An isoleucine, the penultimate residue of the target chain, lies where the first and third helices of the starting binder meet the target. The target is the U4/U6 small nuclear ribonucleoprotein Prp31 from Myxobolidae, possibly a single domain of it, and the binder is a 72-residue minibinder. All structures and effects described here come from a prediction model and may not reflect real binding.

Target: MSLADELLADFEDLAQDTAADQPSADYEAKNLESELVKAETKKSVFLVAKLLQNPESKAIMDEISKIDIKHLLADIDTEINIVYKFLKDIYNKRFPELESLVTSASEYIQTVHYLGNVTDAVKLDGIDFLPPAIKMVVTVTASTTLGEKLTDEEMVCVNETCQYFFDLMDLKVRFLLIFII

Starting binder: SKDEEIRFIYEFLKEVFEASVNNKKLRKEVKNAFISFRDYIKEKEEKGEEVSKEELKKFMYKYPFAFEEAAN

A model of the two together, with the target as the first chain:
Amino acid sequence: MSLADELLADFEDLAQDTAADQPSADYEAKNLESELVKAETKKSVFLVAKLLQNPESKAIMDEISKIDIKHLLADIDTEINIVYKFLKDIYNKRFPELESLVTSASEYIQTVHYLGNVTDAVKLDGIDFLPPAIKMVVTVTASTTLGEKLTDEEMVCVNETCQYFFDLMDLKVRFLLIFII
Amino acid sequence: SKDEEIRFIYEFLKEVFEASVNNKKLRKEVKNAFISFRDYIKEKEEKGEEVSKEELKKFMYKYPFAFEEAAN
């Protein structure tokens, strides 16, 4: 019995054993065309490779990638605004006047992170994220705030919220660098 | 236009700087890049020389590579 006869017999046995999962005649016809494409793999790869290497196709894929990153950047900004509103709701107990003094989400969150639960004798001299006039007003207003100290649990929440903001900004940097390329 | 590309570079540097709140090394690199680019543009204006798009592309190419190093 030749090797070819053994392989043919094995194929016929396999086909009979798979009758329950055997595809339809239309499916088998599509499989044969797929096998023919695989048998011409180098030729089919050249067709696909030439298409993907086409400068016009590459430019289109690059533009699609930039659109996706632009949407991700917008989603990050939306998430930062949500974080900002959430932080205000918690931190207004500590320093209710702050939100009217520092109206930028980024500046507000960084100020909250810096101050924490301390508003008397605040020193903002070394901070680079606030304008000098704003530092002065925040310092004076903090010393006379009507706010109350946060509990340890509330301060954990504040710190976690601020850290999430920093994580979002780190992610935003990475997407900005990808977008420019 | 060249003015639009110069504005784009400024806006890119500004956005990276504003987002780099948690990375002092990156903030320093972006600030240095901002100053270097501004000085380059001023020098071209003082000499009456035009900035070619090819030279602007070199600046655009340089920054992501340098900033990615500092960001990591």

Mutations are always in the binder. Each variant is compared with the reference, the best design up to that point.

F8->R and E15->R are made together in helix 1, where F8 rests against target F179 and I180, and E15 against L176. In this variant, predicted recognition of the target is far poorer than in the reference. No reliable pose emerges. Positive charge may be ill suited to this nonpolar patch, although neither mutation can be blamed individually.

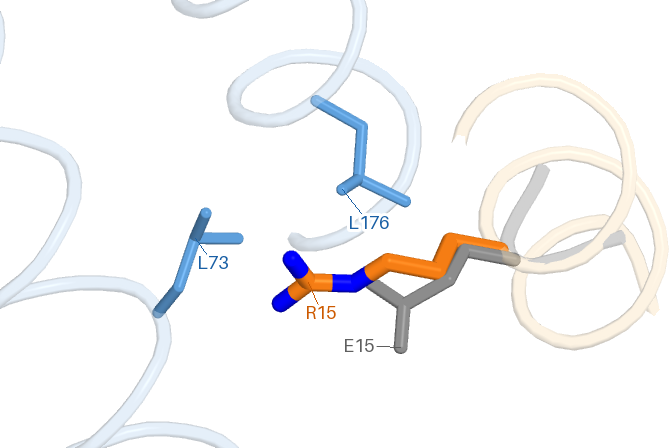
E15->R near target L73 and L176, with the old side chain gray, the new one orange and target residues blue. Here and below, any dashes link polar atoms that lie close in one sampled model; a bond that most other predictions lack is treated as absent in the text.

F67->Y alters a helix 3 ring that contacts target L177. The mutation is predicted to hurt binding. The model cannot place the variant with confidence, possibly because the added hydroxyl is costly to bury beside a leucine.

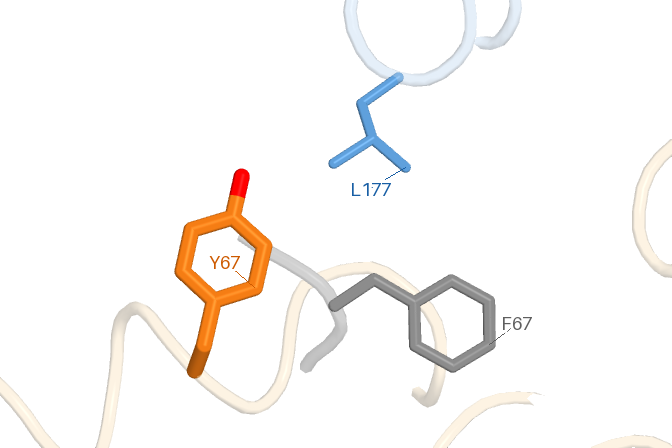
F67->Y near target L177.

F34->M replaces a helix 2 residue that has no consistent target contact. It yields a binder predicted to be tighter. The pose shifts, and M34 and I35 both meet target F11, while K14 reaches target L14 and N22 reaches D170. P64 and F67 lose their contacts. Flexible methionine may fit against F11 more readily than a rigid ring. This variant becomes the reference.

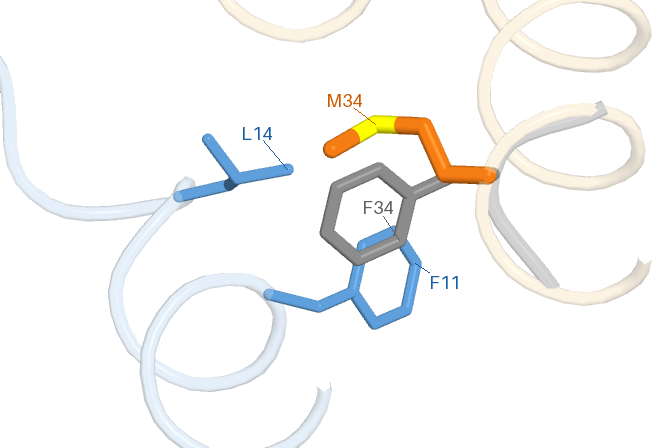
F34->M near target F11 and L14.

R27->N changes a helix 2 arginine that forms a salt bridge with target D128. Modelled recognition is poorer than in the reference. N27 has no lasting contact and the pose moves, probably because a short, neutral amide cannot replace the ion pair.

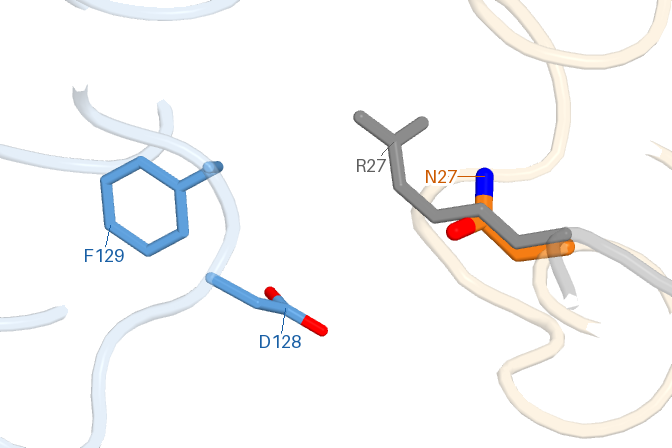
R27->N near target D128 and F129.

F12->H exchanges the helix 1 ring lying against target L176 and I180. The mutation severely hurts computed binding. No dependable pose is found, which suggests that a smaller, more polar ring covers these aliphatic side chains poorly.

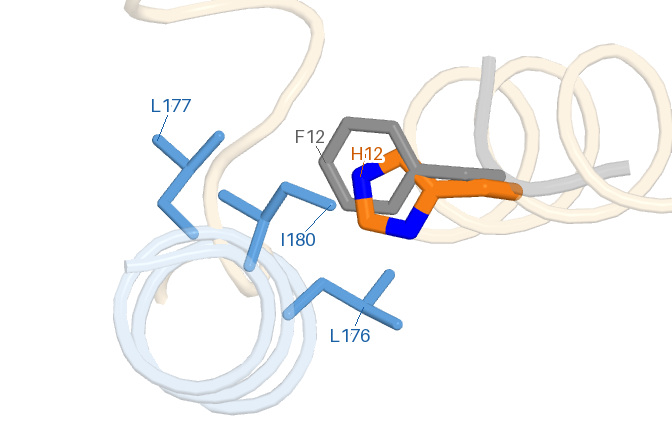
F12->H near target L176, L177 and I180.

Y10->W and P64->L are combined. In helix 1, Y10 touches target L7 and D10 and hydrogen bonds to the F11 backbone, whereas P64 in helix 3 has no regular contact. The pair yields a far tighter binder in the prediction. In a shifted pose, W10 lies against L7 and F11 and hydrogen bonds to D10, and L64 meets I180. F67 regains L177, while K14 leaves L14. The larger ring may cover more nonpolar surface, and leucine suits a helix better than proline, but their contributions are not separated. Both are carried forward.

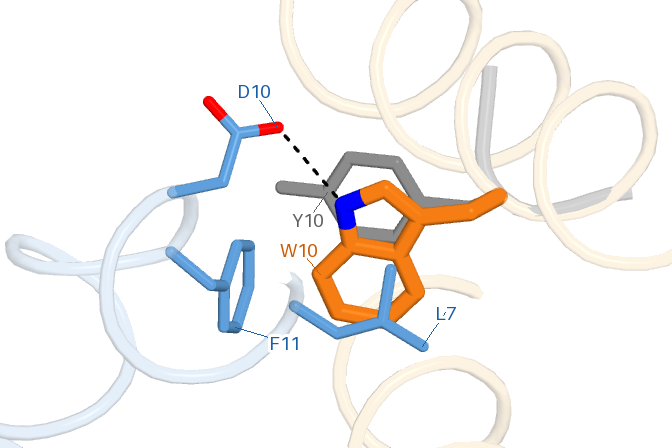
Y10->W near target L7, D10 and F11.

A19->W enlarges a helix 1 residue that sits against target K172. Expected recognition is far poorer than in the reference. The model finds no convincing pose, plausibly because a gap that fits a methyl group cannot hold an indole.

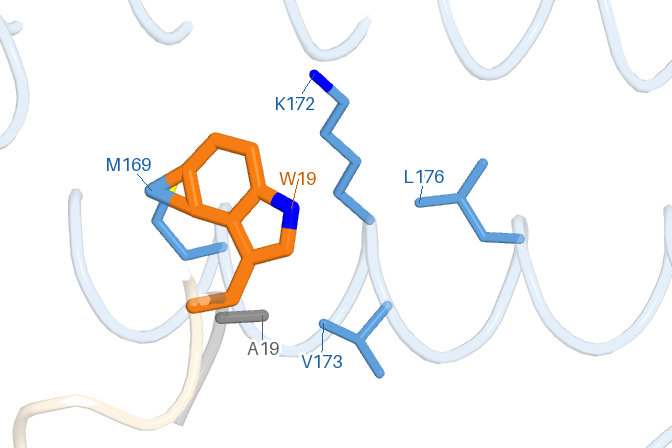
A19->W near target M169, K172, V173 and L176.

F12->W returns to the phenylalanine contacting target L176 and I180. The mutation helps predicted binding. W12 keeps the I180 contact and hydrogen bonds to the L176 backbone, and L64 now also reaches L177 and I181. Tryptophan and histidine can both donate a hydrogen bond, so the advantage probably depends on pairing that donor with a large nonpolar face. The reference now includes W12.

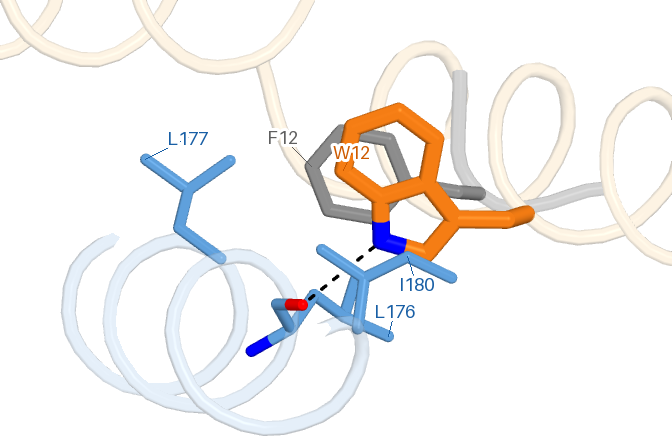
F12->W near target L176, L177 and I180.

E18->N affects a helix 1 residue that only grazes target L14 and M169. It yields a binder computed to be about equivalent to the reference. N18 still brushes M169, and K42 loses its contact with A4. The position appears too peripheral for this change to matter, and E18 is kept.

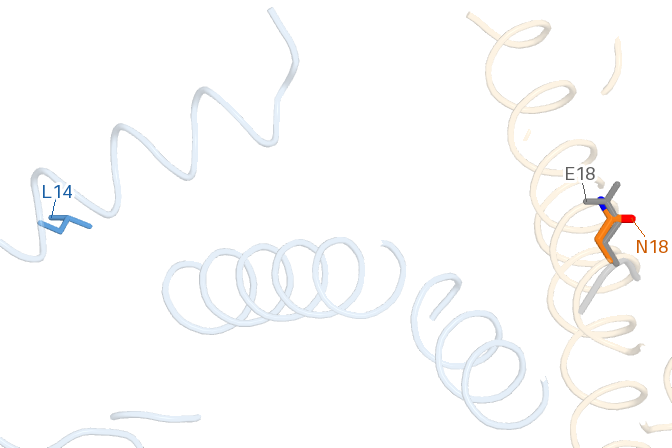
E18->N near target L14.

K53->S shortens a helix 3 lysine with no stable target contact. Predicted recognition is essentially equal to that of the reference. Serine makes no stable contact either, consistent with a position outside the interface. The reference is unchanged.

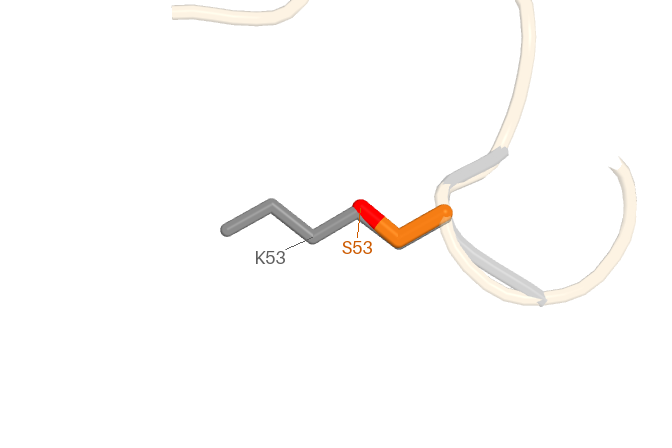
K53->S, with no target residue close enough to be drawn.

L64->S replaces the helix 3 leucine that contacts target L177, I180 and I181. The mutation greatly hurts modelled binding. S64 only skims L177, and the links from N22 to D170 and from R27 to D128 disappear. A small polar residue presumably leaves the hydrophobic cluster unfilled and loosens the wider interface. This supports a role for L64 in the earlier double mutation, without showing what W10 adds.

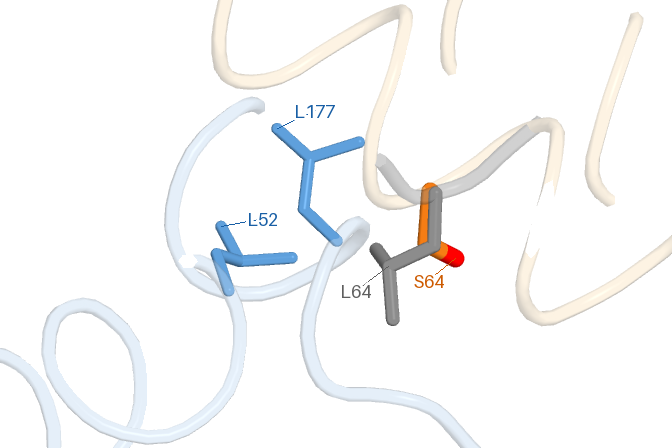
L64->S near target L52 and L177.

E15->R and R38->N are made together, at residues touching target L176 from helix 1 and L8 from helix 2, respectively. The pair is expected to yield a looser binder. Both new side chains keep those partners and V16 gains L177, but W10 no longer packs against D10, and F37 loses L7. Poorer packing on the target's N-terminal helix may be responsible, though it cannot be assigned to either mutation.

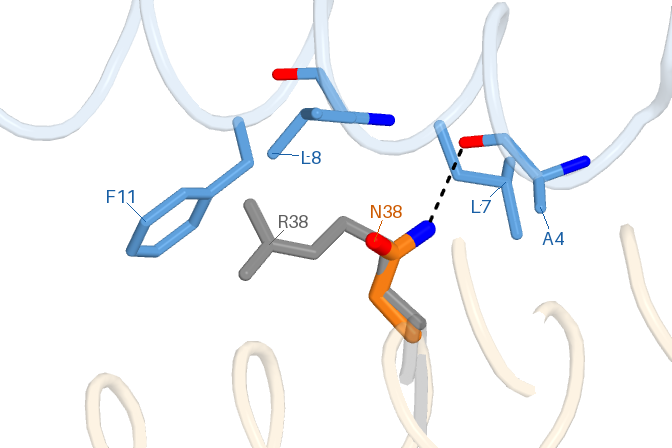
R38->N near target A4, L7, L8 and F11.

A71->G removes a helix 3 methyl group in light contact with target R174 and L177. Computed recognition is poorer than in the reference. G71 has no persistent contact, and the hydrogen bond from N72 to R174 is lost. Glycine may fray the end of the helix that positions N72.

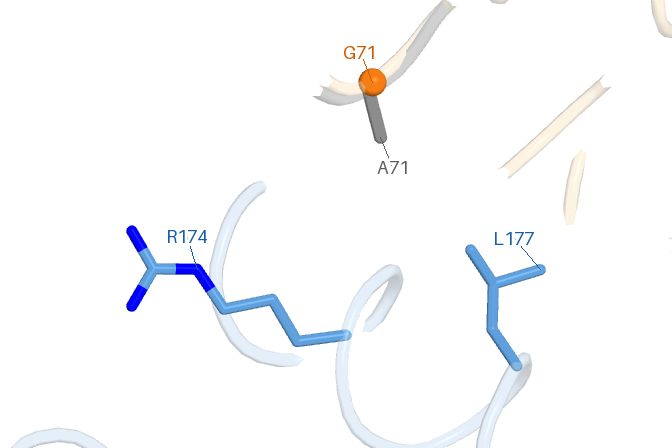
A71->G near target R174 and L177.

E45->D shortens a helix 2 glutamate that hydrogen bonds to target S2 and the backbone of L3 and A4, and also rests on A4. The mutation neither clearly helps nor hurts predicted binding. Of these interactions D45 keeps only the S2 bond, while I41 gains a contact with L7, which may offset the loss. E45 is retained.

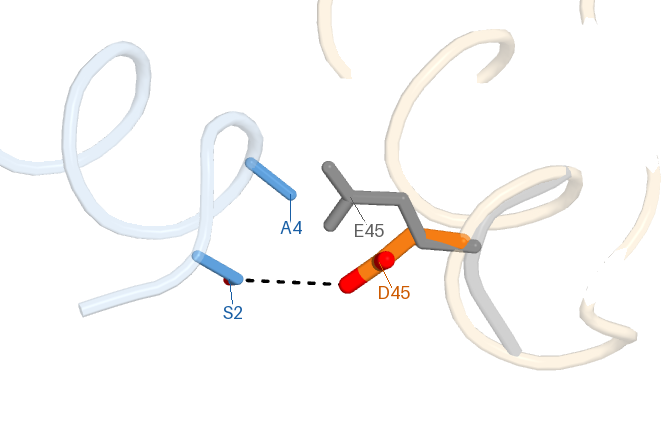
E45->D near target S2 and A4.

N22->H changes a loop residue that lies against target F166 and D170 and hydrogen bonds to the latter. It yields a looser binder in the model. H22 makes the same contacts, so they do not explain the decline.

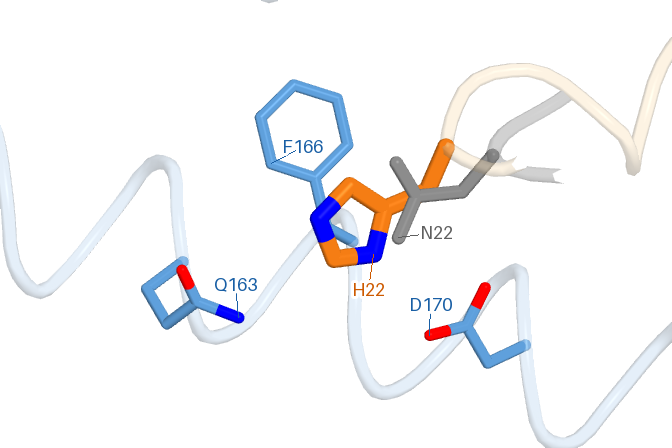
N22->H near target Q163, F166 and D170.

The best design overall carries Y10->W, F12->W, F34->M and P64->L. It is predicted to bind far better than the starting binder, and its interface is modelled with confidence.

Final binder: SKDEEIRFIWEWLKEVFEASVNNKKLRKEVKNAMISFRDYIKEKEEKGEEVSKEELKKFMYKYLFAFEEAAN

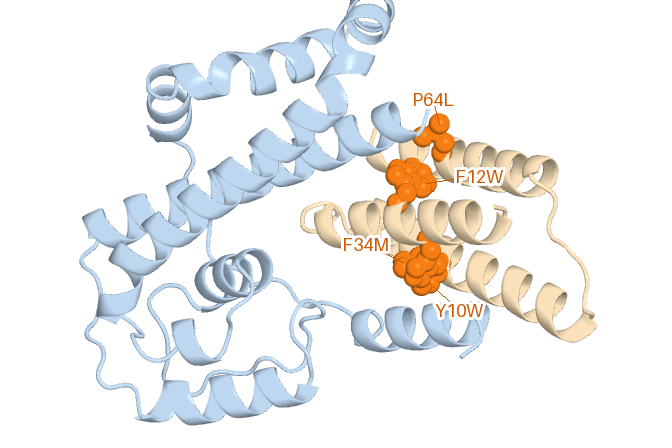
The final complex, with the target pale blue, the binder pale orange and side chains that differ from the start as orange spheres.

The predictions favor a binder that covers two nonpolar patches. At target L176, L177, F179, I180 and I181, they favor tryptophan at binder position 12, leucine at 64 and phenylalanine at 67, alongside F8. At target L7, F11 and L14, they favor methionine at 34. W10 also covers this patch, although it is only tested together with L64.

Around these patches, the model prefers a long, positive side chain at 27 to pair with target D128, asparagine over histidine at 22, a small residue at 19, and alanine at 71 beside the N72 bond to target R174. Positions 18, 45 and 53 tolerate the substitutions tried. The predictions argue against more polar side chains at 12, 64 and 67, bulk at 19, glycine at 71, and arginine at 15 combined with either R8 or N38.